The starting design is an antibody Fv that sits across a largely helical face of a DUF3606 domain-containing protein from Brevundimonas.

Target sequence: MNQALWVHTADRIMKRDWCIGTADAGVSPEQLERAWRDGETPEAFVTWFAQKYDLIRFDPNPYRPSKA

Starting design: VH: QVQLVESGGGVVRPGRSLRLSCAASGFTISSIGMNWVRQAPGKGLEWVAYIADIPSPKYYRDSVKGRFTISRDDSKNTLYLQMNSLRTEDTAVYYCARFPGVPKFSNNEDYGTAVWGLGTTVTVSS VL: DIVMTQSPLSLSVTPGEPASISCRSSQSLQHFLGINDLDWYLQKPGHSPQLLIYLASNRASGVPDRFSGSGSGTEYTLKISRVEAEDVGVYYCMQSWMPRVTFGQGTKLEIK

The predicted pose of the binder on its target:
């Protein structure tokens, strides 16, 4: 996946799942470049970032059982 | 009151497997990223693995990738490390840890806390 | 991986005197919003690591105010204004700017 598509995909996933774009969440361009260069998936990086910064996950079905 | 307790360490020969457990009490690990960190005798701290909550992406240091598997069971409030194909260089005390969070959107005053277990010793020798 | 380099690797300090430990990262640890993802830990002999400083400059709960952190980007410093006997141990800097966390080599502090 080229870098531009990777970055846009990360931004889309963060907006979808946490209702905030990567820039507004505080993700630096250098972090995005490093994650892409390191071969991370956009979903894995965004999920790690959200966990580290305690972002509230948007759940369109809040009654879905938690995974064990 | 907040505590992490590791178990499952022991002495094994190279090539064998061990499964480490880390039981959390006083807080829940759900919605928290968790880590394993190890320390070889007389050496510094070395990060081993990380697991997020959901969908639970995992990260590993290169030297253990393909051999170790981090997992979690949030219903048991427990973190695991499955260690396969153990080598003598895996000999260490293994800690589970919650690193300090960086809350951007919360007023919770528990920010800036870290929780480390007491460690469990893994010795790999012939 | 991001390399964390501590200096010095060993300190011998007379009680009551100050100490300073530096940590250099191979890449900036600063977020777009100015946060620096650098933490300091102390590991006392025979114990698990304990958090001293988080986000470069914030003291963790229960940490005496003689400990302070400063720095940004690639250069960070931990200072102890007056070393006490209980401060003996190994000090580590840790970056969590990326998922693959790395520690400095450690700085052993001893009482002279």
């Amino acid at each position: 996946m080229n870098q531009a598509l990777w970055v846009h995909t990360a931004d889309r996933i963060m907006k979808r799942d946490w209702c905030i774009g990567t820039a507004d969440a505080g993700v630096s361009p250098e972090q995005l470049e490093r994650a892409w260069r390191d071969g991370e998936t956009p979903e894995a990086f965004v999920t790690w970032f959200a966990q580290k910064y305690d972002l509230i996950r948007f759940d369109p079905n809040p009654y879905r059982p938690s995974k064990a | 009151q907040v505590q992490l307790v590791e178990s499952g360490g022991g002495v094994v020969r190279p090539g064998r497997s061990l499964r480490l457990s880390c039981a959390a009490s006083g807080f829940t690990i759900s919605s928290i990223g968790m880590n394993w960190v190890r320390q070889a005798p007389g050496k510094g701290l070395e990060w081993v693995a990380y697991i997020a909550d959901i969908p639970s992406p995992k990260y590993y240091r290169d030297s253990v990738k393909g051999r170790f598997t981090i997992s979690r069971d949030d219903s048991k409030n427990t973190l695991y490390l499955q260690m396969n194909s153990l080598r003598t260089e895996d000999t260490a005390v293994y800690y589970c840890a919650r690193f300090p969070g960086v809350p951007k959107f919360s007023n919770n005053e528990d920010y800036g806390t870290a929780v480390w277990g007491l460690g469990t010793t893994v010795t790999v020798s012939s | 991986d991001i390399v964390m380099t501590q200096s010095p690797l060993s300190l011998s300090v007379t009680p009551g005197e100050p100490a300073s430990i530096s940590c250099r990262s191979s890449q900036s640890l600063q977020h777009f919003l100015g946060i620096n993802d650098l933490d300091w830990y102390l590991q006392k002999p025979g114990h698990s690591p304990q958090l001293l400083i988080y986000l470069a400059s914030n003291r963790a709960s229960g940490v005496p105010d003689r400990f302070s952190g400063s720095g940004s980007g690639t250069e960070y410093t931990l200072k102890i204004s007056r070393v006490e006997a209980e401060d003996v141990g190994v000090y580590y800097c840790m970056q969590s700017w990326m998922p693959r966390v790395t520690f400095g080599q450690g700085t052993k502090l001893e009482i002279k």

Binder residues carry H: or L: for the heavy or light chain, numbered sequentially along each, and target residues have no prefix. CDR-H2 lies along Ala44, Thr47 and Gln51, while CDR-H3 reaches Lys52 and Leu55. CDR-L1 meets Gly26 and Tyr53, and CDR-L3 covers Gln31, Arg34 and Trp48. Nothing here is measured: all structures and outcomes are computed predictions. Each candidate is compared with the baseline, the best design so far, and its substitutions are kept only if it comes out ahead.

## Two prolines in CDR-H2

H:Pro55 rests against Glu43 and Thr47, and H:Pro57 against Ala44 and Thr47. What happens with H:P55D and H:P57V?

Predicted affinity increases, and this becomes the baseline. Valine keeps the contacts at H:57, while aspartate has no lasting partner. Removing prolines may relax the loop, but the contacts do not explain the gain.

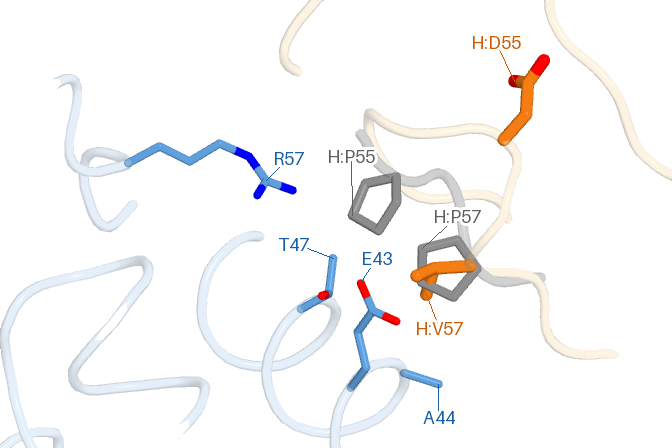
H:P55D and H:P57V near Glu43, Ala44 and Thr47, with old side chains gray, new ones orange and target residues blue. The close-ups each come from a single predicted structure, whose polar contacts are dashed; some don't hold up in repeat predictions, and the text doesn't count them.

## The methionine of CDR-L3

L:Met98 touches Gln31, Arg34, Ala35 and Phe45. How does L:M98I fare?

Predicted binding is reduced. Isoleucine retains only Arg34, probably because a shorter, branched side chain cannot reach as far as flexible methionine.

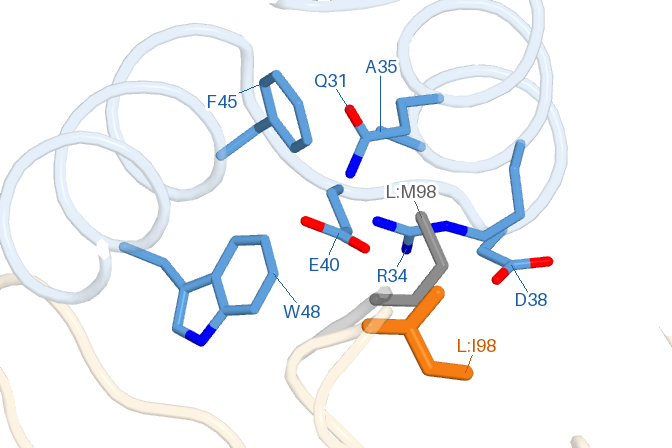
L:M98I among Gln31, Arg34, Ala35 and Phe45.

## CDR-H2 and CDR-L3 together

In this baseline, H:Asp53 hydrogen-bonds to Gln51 and forms a salt bridge with Arg57. L:Trp97 covers Glu30, Gln31 and Arg34, next to L:Met98. What follows from H:D53S, L:W97F and L:M98L?

Predicted affinity is much lower. Serine keeps the Gln51 bonds without the salt bridge, phenylalanine holds only Gln31, and leucine misses Ala35 and Phe45. These losses may add up, though their shares are unknown.

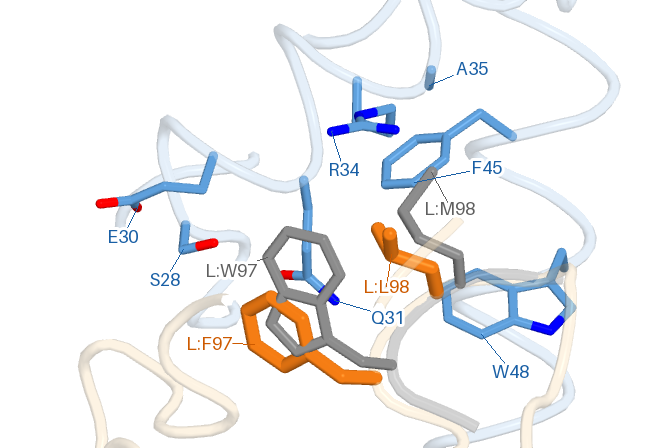
L:W97F and L:M98L beside Glu30, Gln31, Arg34 and Phe45.

## A larger ring in CDR-H3

H:Phe105 leans on Leu55. Does H:F105W make a difference?

Predicted binding is essentially unchanged, so phenylalanine stays. Tryptophan only grazes Tyr53, Asp54 and Leu55, suggesting that its extra surface goes unused.

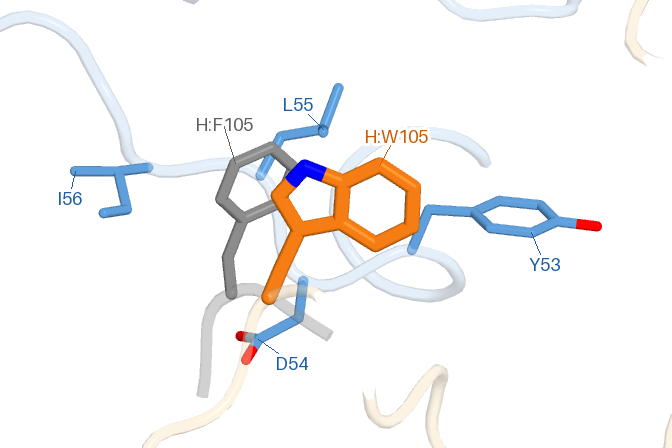
H:F105W near Tyr53, Asp54 and Leu55.

## Three similar side chains

H:Val102 shares a backbone hydrogen bond with Lys52, H:Asp53 holds Gln51 and Arg57, and L:Trp97 lies over Glu30, Gln31 and Arg34. What do H:D53N, H:V102I and L:W97F do?

The candidate comes out behind in the prediction. Asparagine loses Arg57, isoleucine touches Lys52 and Tyr53 without the backbone bond, and phenylalanine meets only Gln31. Even conservative substitutions can remove specific interactions, which may be the cost here.

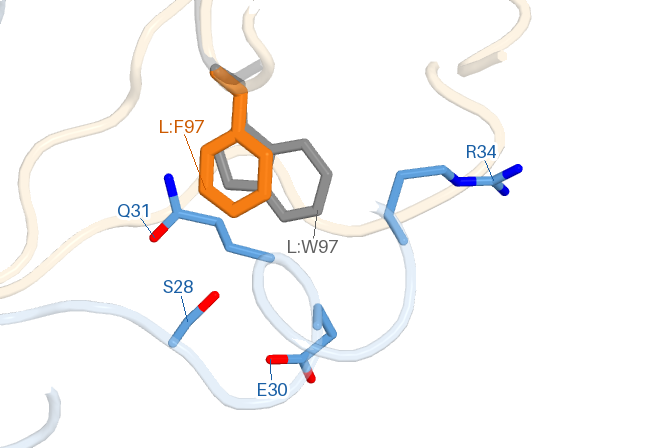
L:W97F beside Glu30, Gln31 and Arg34.

## Around Lys52

L:Asp37 makes a salt bridge with Lys52 and a hydrogen bond to Tyr53. L:Ser96 bonds to Lys52, and H:Ser106 to Asp54. Where do H:S106K, L:D37M and L:S96N lead?

Predicted affinity decreases sharply. None of the new residues makes a firm contact. Giving up several polar interactions at once, with little in return, is the likely reason.

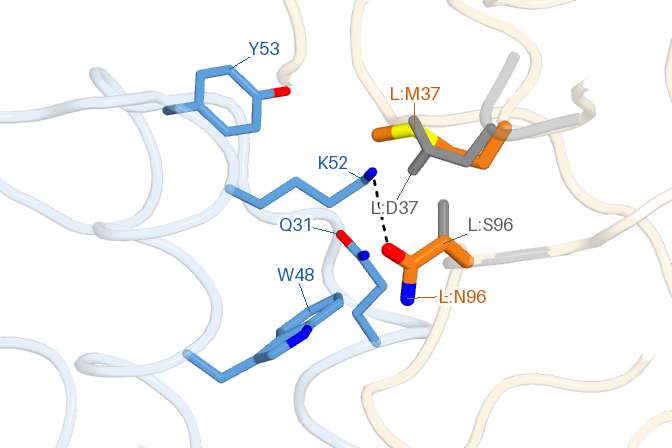
L:D37M and L:S96N around Trp48, Lys52 and Tyr53.

## Moving a negative charge

H:Ser31 brushes Gln51, H:Asp53 engages Gln51 and Arg57, and H:Pro103 skims Tyr53 and Asp54. What is the effect of H:S31D, H:D53N and H:P103S?

This candidate is inferior by the score. H:Asp31 and H:Ser103 remain peripheral, and asparagine again lacks the Arg57 salt bridge. An acid placed elsewhere apparently does not replace it.

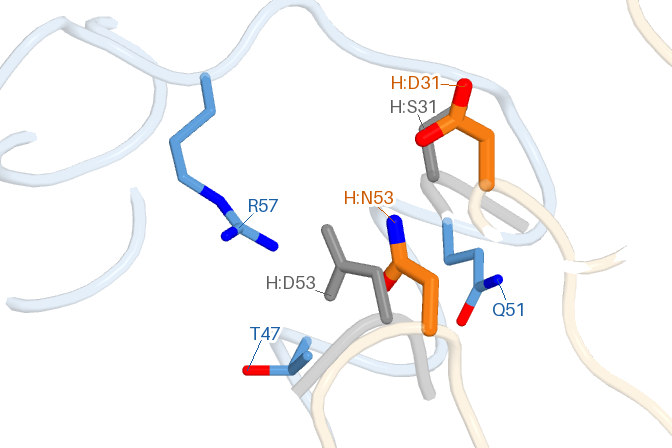
H:S31D and H:D53N near Thr47, Gln51 and Arg57.

## An amide and two glutamates

H:Phe105 contacts Leu55, L:Asp37 holds Lys52 and Tyr53, and L:Pro99 nestles against Phe45 and Trp48. How do H:F105N, L:D37E and L:P99E compare?

They come out far behind in the prediction. The complex cannot be modelled with confidence, so the new contacts are unknown. A charge pressed against two aromatic rings is one possible cause.

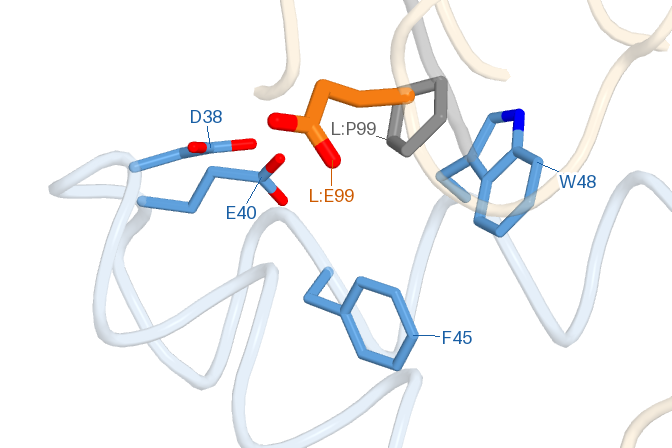
L:P99E, overlaid on the baseline pose, near Glu40, Phe45 and Trp48.

## The phenylalanine of CDR-L1

L:Phe32 touches Gly26 and Ser28, and its backbone bonds to that of Gly26. What comes of L:F32S?

Predicted affinity is about level, and the baseline stands. Serine preserves the bond and the packing at Gly26, so the ring seems dispensable.

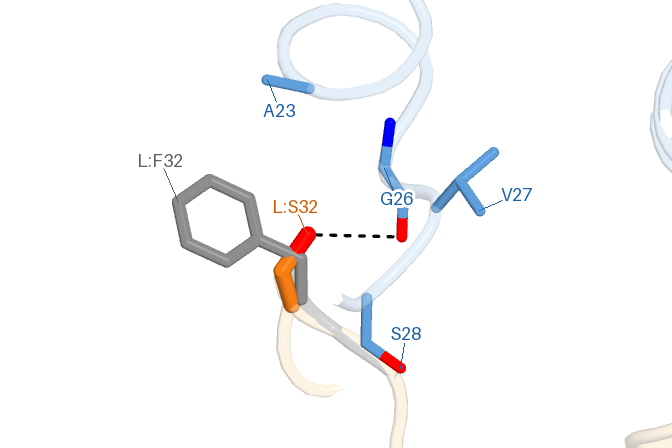
L:F32S beside Gly26, Val27 and Ser28.

## The proline of CDR-L3

With L:Pro99 lying against Phe45 and Trp48, what does L:P99W bring?

Predicted affinity is lower. Tryptophan bonds to Glu40 and still touches Trp48, but leaves Phe45, and the bond from H:Ser106 to Asp54 disappears. Compact proline probably fits this aromatic surface better.

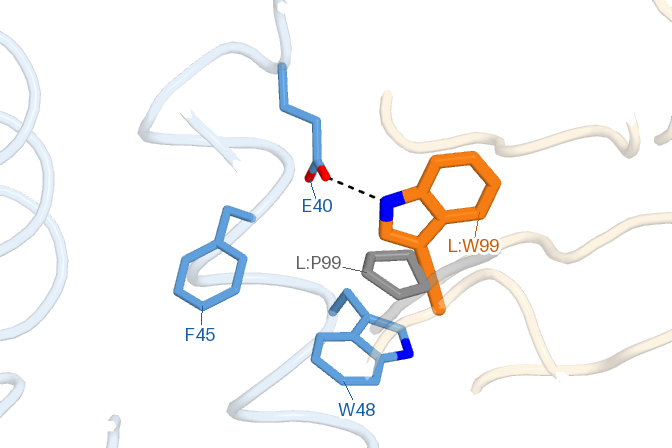
L:P99W with Glu40, Phe45 and Trp48.

## Two leucines and a glycine

H:Tyr111 has no stable partner, L:Phe32 meets Gly26 and Ser28, and L:Asp37 bonds to Lys52 and Tyr53. What results from H:Y111L, L:F32G and L:D37L?

Predicted binding is improved, and all three enter the baseline. H:Leu111 contacts Asp54, glycine keeps the Gly26 backbone bond, and L:Leu37 only grazes Lys52. Meanwhile, H:Pro100 gains a backbone hydrogen bond to Lys52, and H:Val102 settles against it. A closer fit of CDR-H3 may outweigh the lost salt bridge, though no single substitution can take the credit.

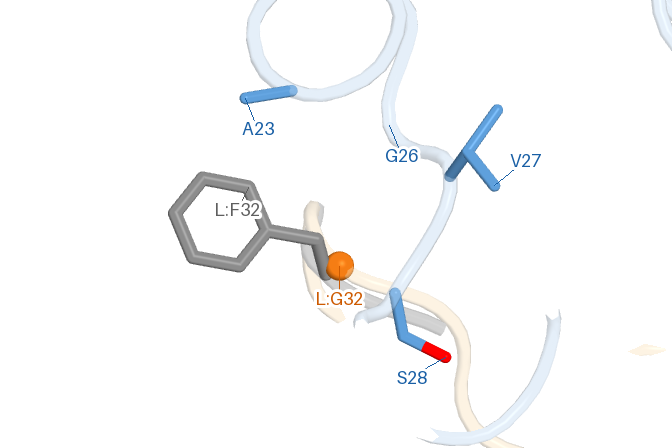
L:F32G beside Gly26, Val27 and Ser28.

## One side chain grows, another shrinks

H:Ala52 scarcely reaches Thr47 and Gln51, while L:Leu33 rests on Gly26. How do H:A52L and L:L33S turn out?

Predicted affinity decreases. H:Leu52 packs against Thr47 and Gln51, but neighbouring H:Asp53 loses its salt bridge, and L:Ser33 lets go of Gly26. The added bulk may disturb more than it contributes.

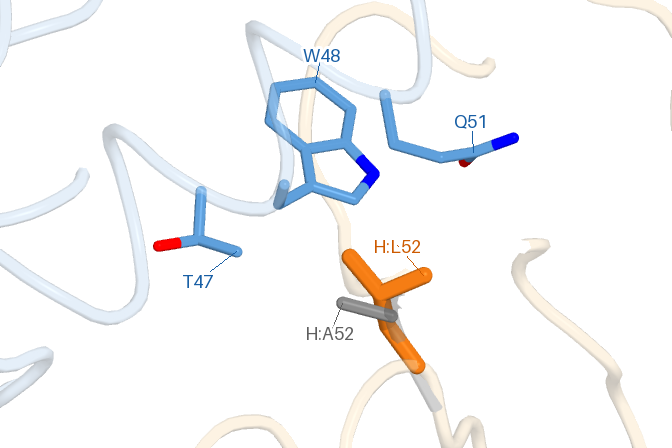
H:A52L near Thr47, Trp48 and Gln51.

## Changes in three loops

H:Asp53 pairs with Gln51 and Arg57, H:Phe105 now contacts Ile20, Ala25, Tyr53 and Leu55, and L:Ile35 brushes Tyr53. What about H:D53R, H:F105L and L:I35P?

The candidate is far inferior by the score. Arginine keeps Gln51 and bridges to Asp54 instead of Arg57, while neither leucine nor proline holds a contact. The new charge pair seemingly cannot offset these losses.

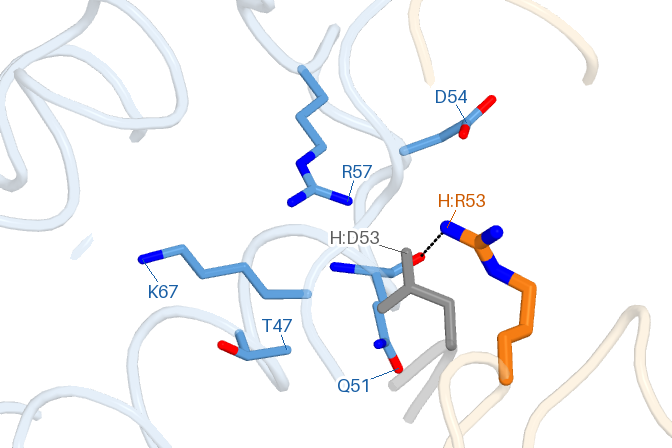
H:D53R among Gln51, Asp54 and Arg57.

## The histidine of CDR-L1

L:His31 lies against Gly26, Phe49 and Tyr53, and hydrogen-bonds to Tyr53. Which way does L:H31D go?

Predicted affinity is higher, and the substitution is carried forward. Aspartate keeps the Tyr53 bond while shedding the packing. A carboxylate may be a better acceptor for the tyrosine hydroxyl, although no added contact explains the gain.

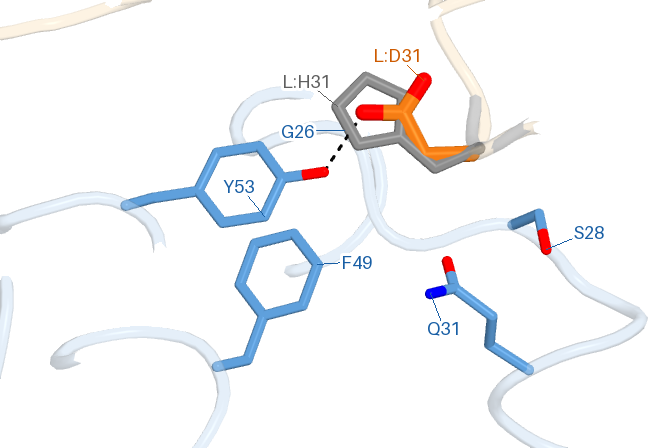
L:H31D near Gly26, Phe49 and Tyr53.

## Charges near Asp54 and Arg57

H:Asp53 bridges to Arg57, H:Ile54 touches Thr47 and Arg57, and H:Asn108 just reaches Asp54. What happens under H:D53S, H:I54E and H:N108K?

The prediction is roughly a tie, so none is kept. Serine bonds to Gln51, H:Glu54 takes over the Arg57 salt bridge, and lysine pairs with Asp54. These charge pairs may compensate for the one removed.

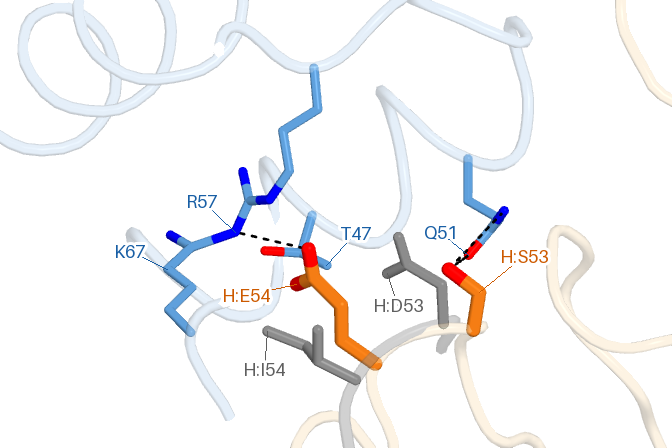
H:D53S and H:I54E beside Thr47, Gln51 and Arg57.

## Neighbours in CDR-L1

L:Asp31 bonds to Tyr53, and L:Gly32 to the backbone of Gly26. How does the design respond to L:D31T and L:G32N?

Predicted binding is reduced. Threonine only skims Gly26 and Tyr53, and asparagine rests on Ser28. Both hydrogen bonds are gone, which plausibly accounts for the decline.

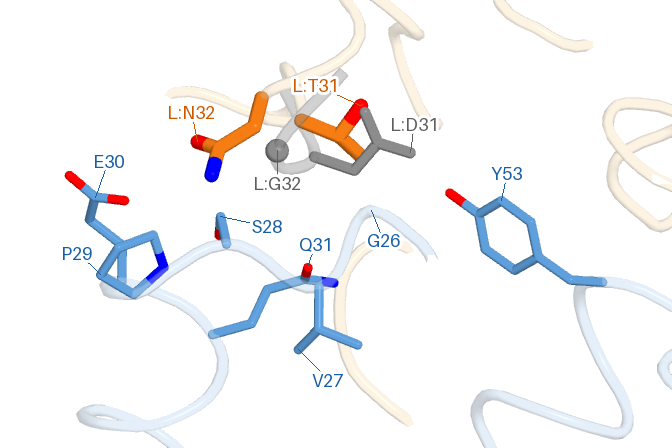
L:D31T and L:G32N near Gly26, Ser28 and Tyr53.

## Opposite charges in CDR-H3

H:Pro100 and H:Val102 both bond to Lys52 through their backbones, and the valine also lies against Lys52 and Tyr53. What do H:P100E and H:V102K change?

This pair comes out behind in the prediction. Glutamate loses its bond, while lysine keeps its own but shifts its packing to Asp54. H:Phe105 also leaves Ile20, Ala25 and Tyr53, suggesting that the loop is displaced.

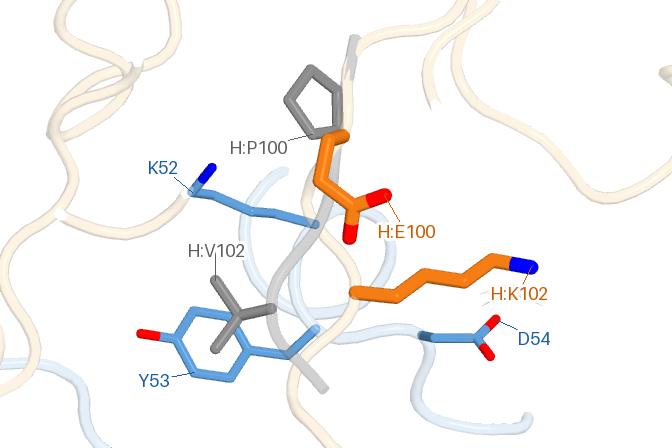
H:P100E and H:V102K along Lys52, Tyr53 and Asp54.

## A glycine and a tryptophan

H:Gly112 makes no regular target contact, whereas L:Trp97 covers Glu30, Gln31 and Arg34. Where do H:G112L and L:W97F leave the design?

Predicted binding is about unchanged, and the baseline remains. Leucine finds no partner, and phenylalanine again holds only Gln31. Unless leucine compensates indirectly, the earlier declines involving L:W97F may owe more to the accompanying substitutions.

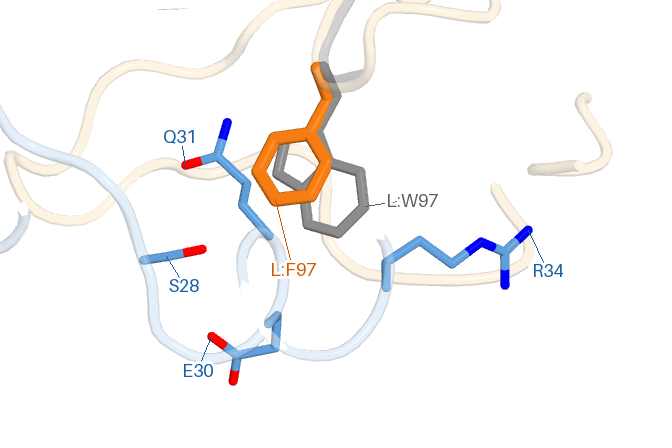
L:W97F next to Glu30, Gln31 and Arg34.

## What the predictions favor

The best design overall carries H:P55D, H:P57V, H:Y111L, L:H31D, L:F32G and L:D37L. Its predicted affinity is far higher than that of the starting design, and its interface is modelled with confidence.

Final design: VH: QVQLVESGGGVVRPGRSLRLSCAASGFTISSIGMNWVRQAPGKGLEWVAYIADIDSVKYYRDSVKGRFTISRDDSKNTLYLQMNSLRTEDTAVYYCARFPGVPKFSNNEDLGTAVWGLGTTVTVSS VL: DIVMTQSPLSLSVTPGEPASISCRSSQSLQDGLGINLLDWYLQKPGHSPQLLIYLASNRASGVPDRFSGSGSGTEYTLKISRVEAEDVGVYYCMQSWMPRVTFGQGTKLEIK

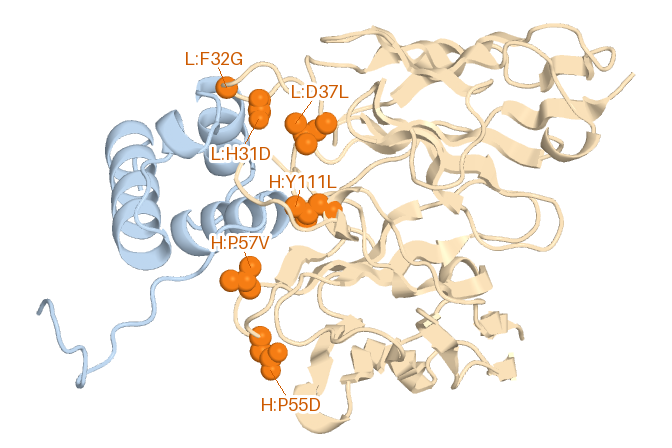
The whole final complex, with the target pale blue, the binder pale orange and side chains that differ from the start as orange spheres.

On the heavy chain, the predictions favor hydrogen bonds to Gln51 and an acid within reach of Arg57. H:Asp53 supplies both, and every candidate that loses the Arg57 salt bridge falls behind, though always with several substitutions present. In CDR-H3, they favor H:Pro100 and H:Val102 for backbone bonds to Lys52, along with an aromatic ring at H:105.

On the light chain, they favor aspartate at L:31 facing Tyr53, and a backbone bond from L:32 to Gly26 that needs no large side chain. Flexible L:Met98 and compact L:Pro99 suit the surface around Phase45. The full tryptophan ring at L:97 and the acid at L:37 appear replaceable in some combinations.

The predictions argue against isoleucine at L:98 and bulk at L:99 and, less certainly, against charges at L:99, H:100 and H:102. They also discourage adding a contact at the expense of established ones nearby.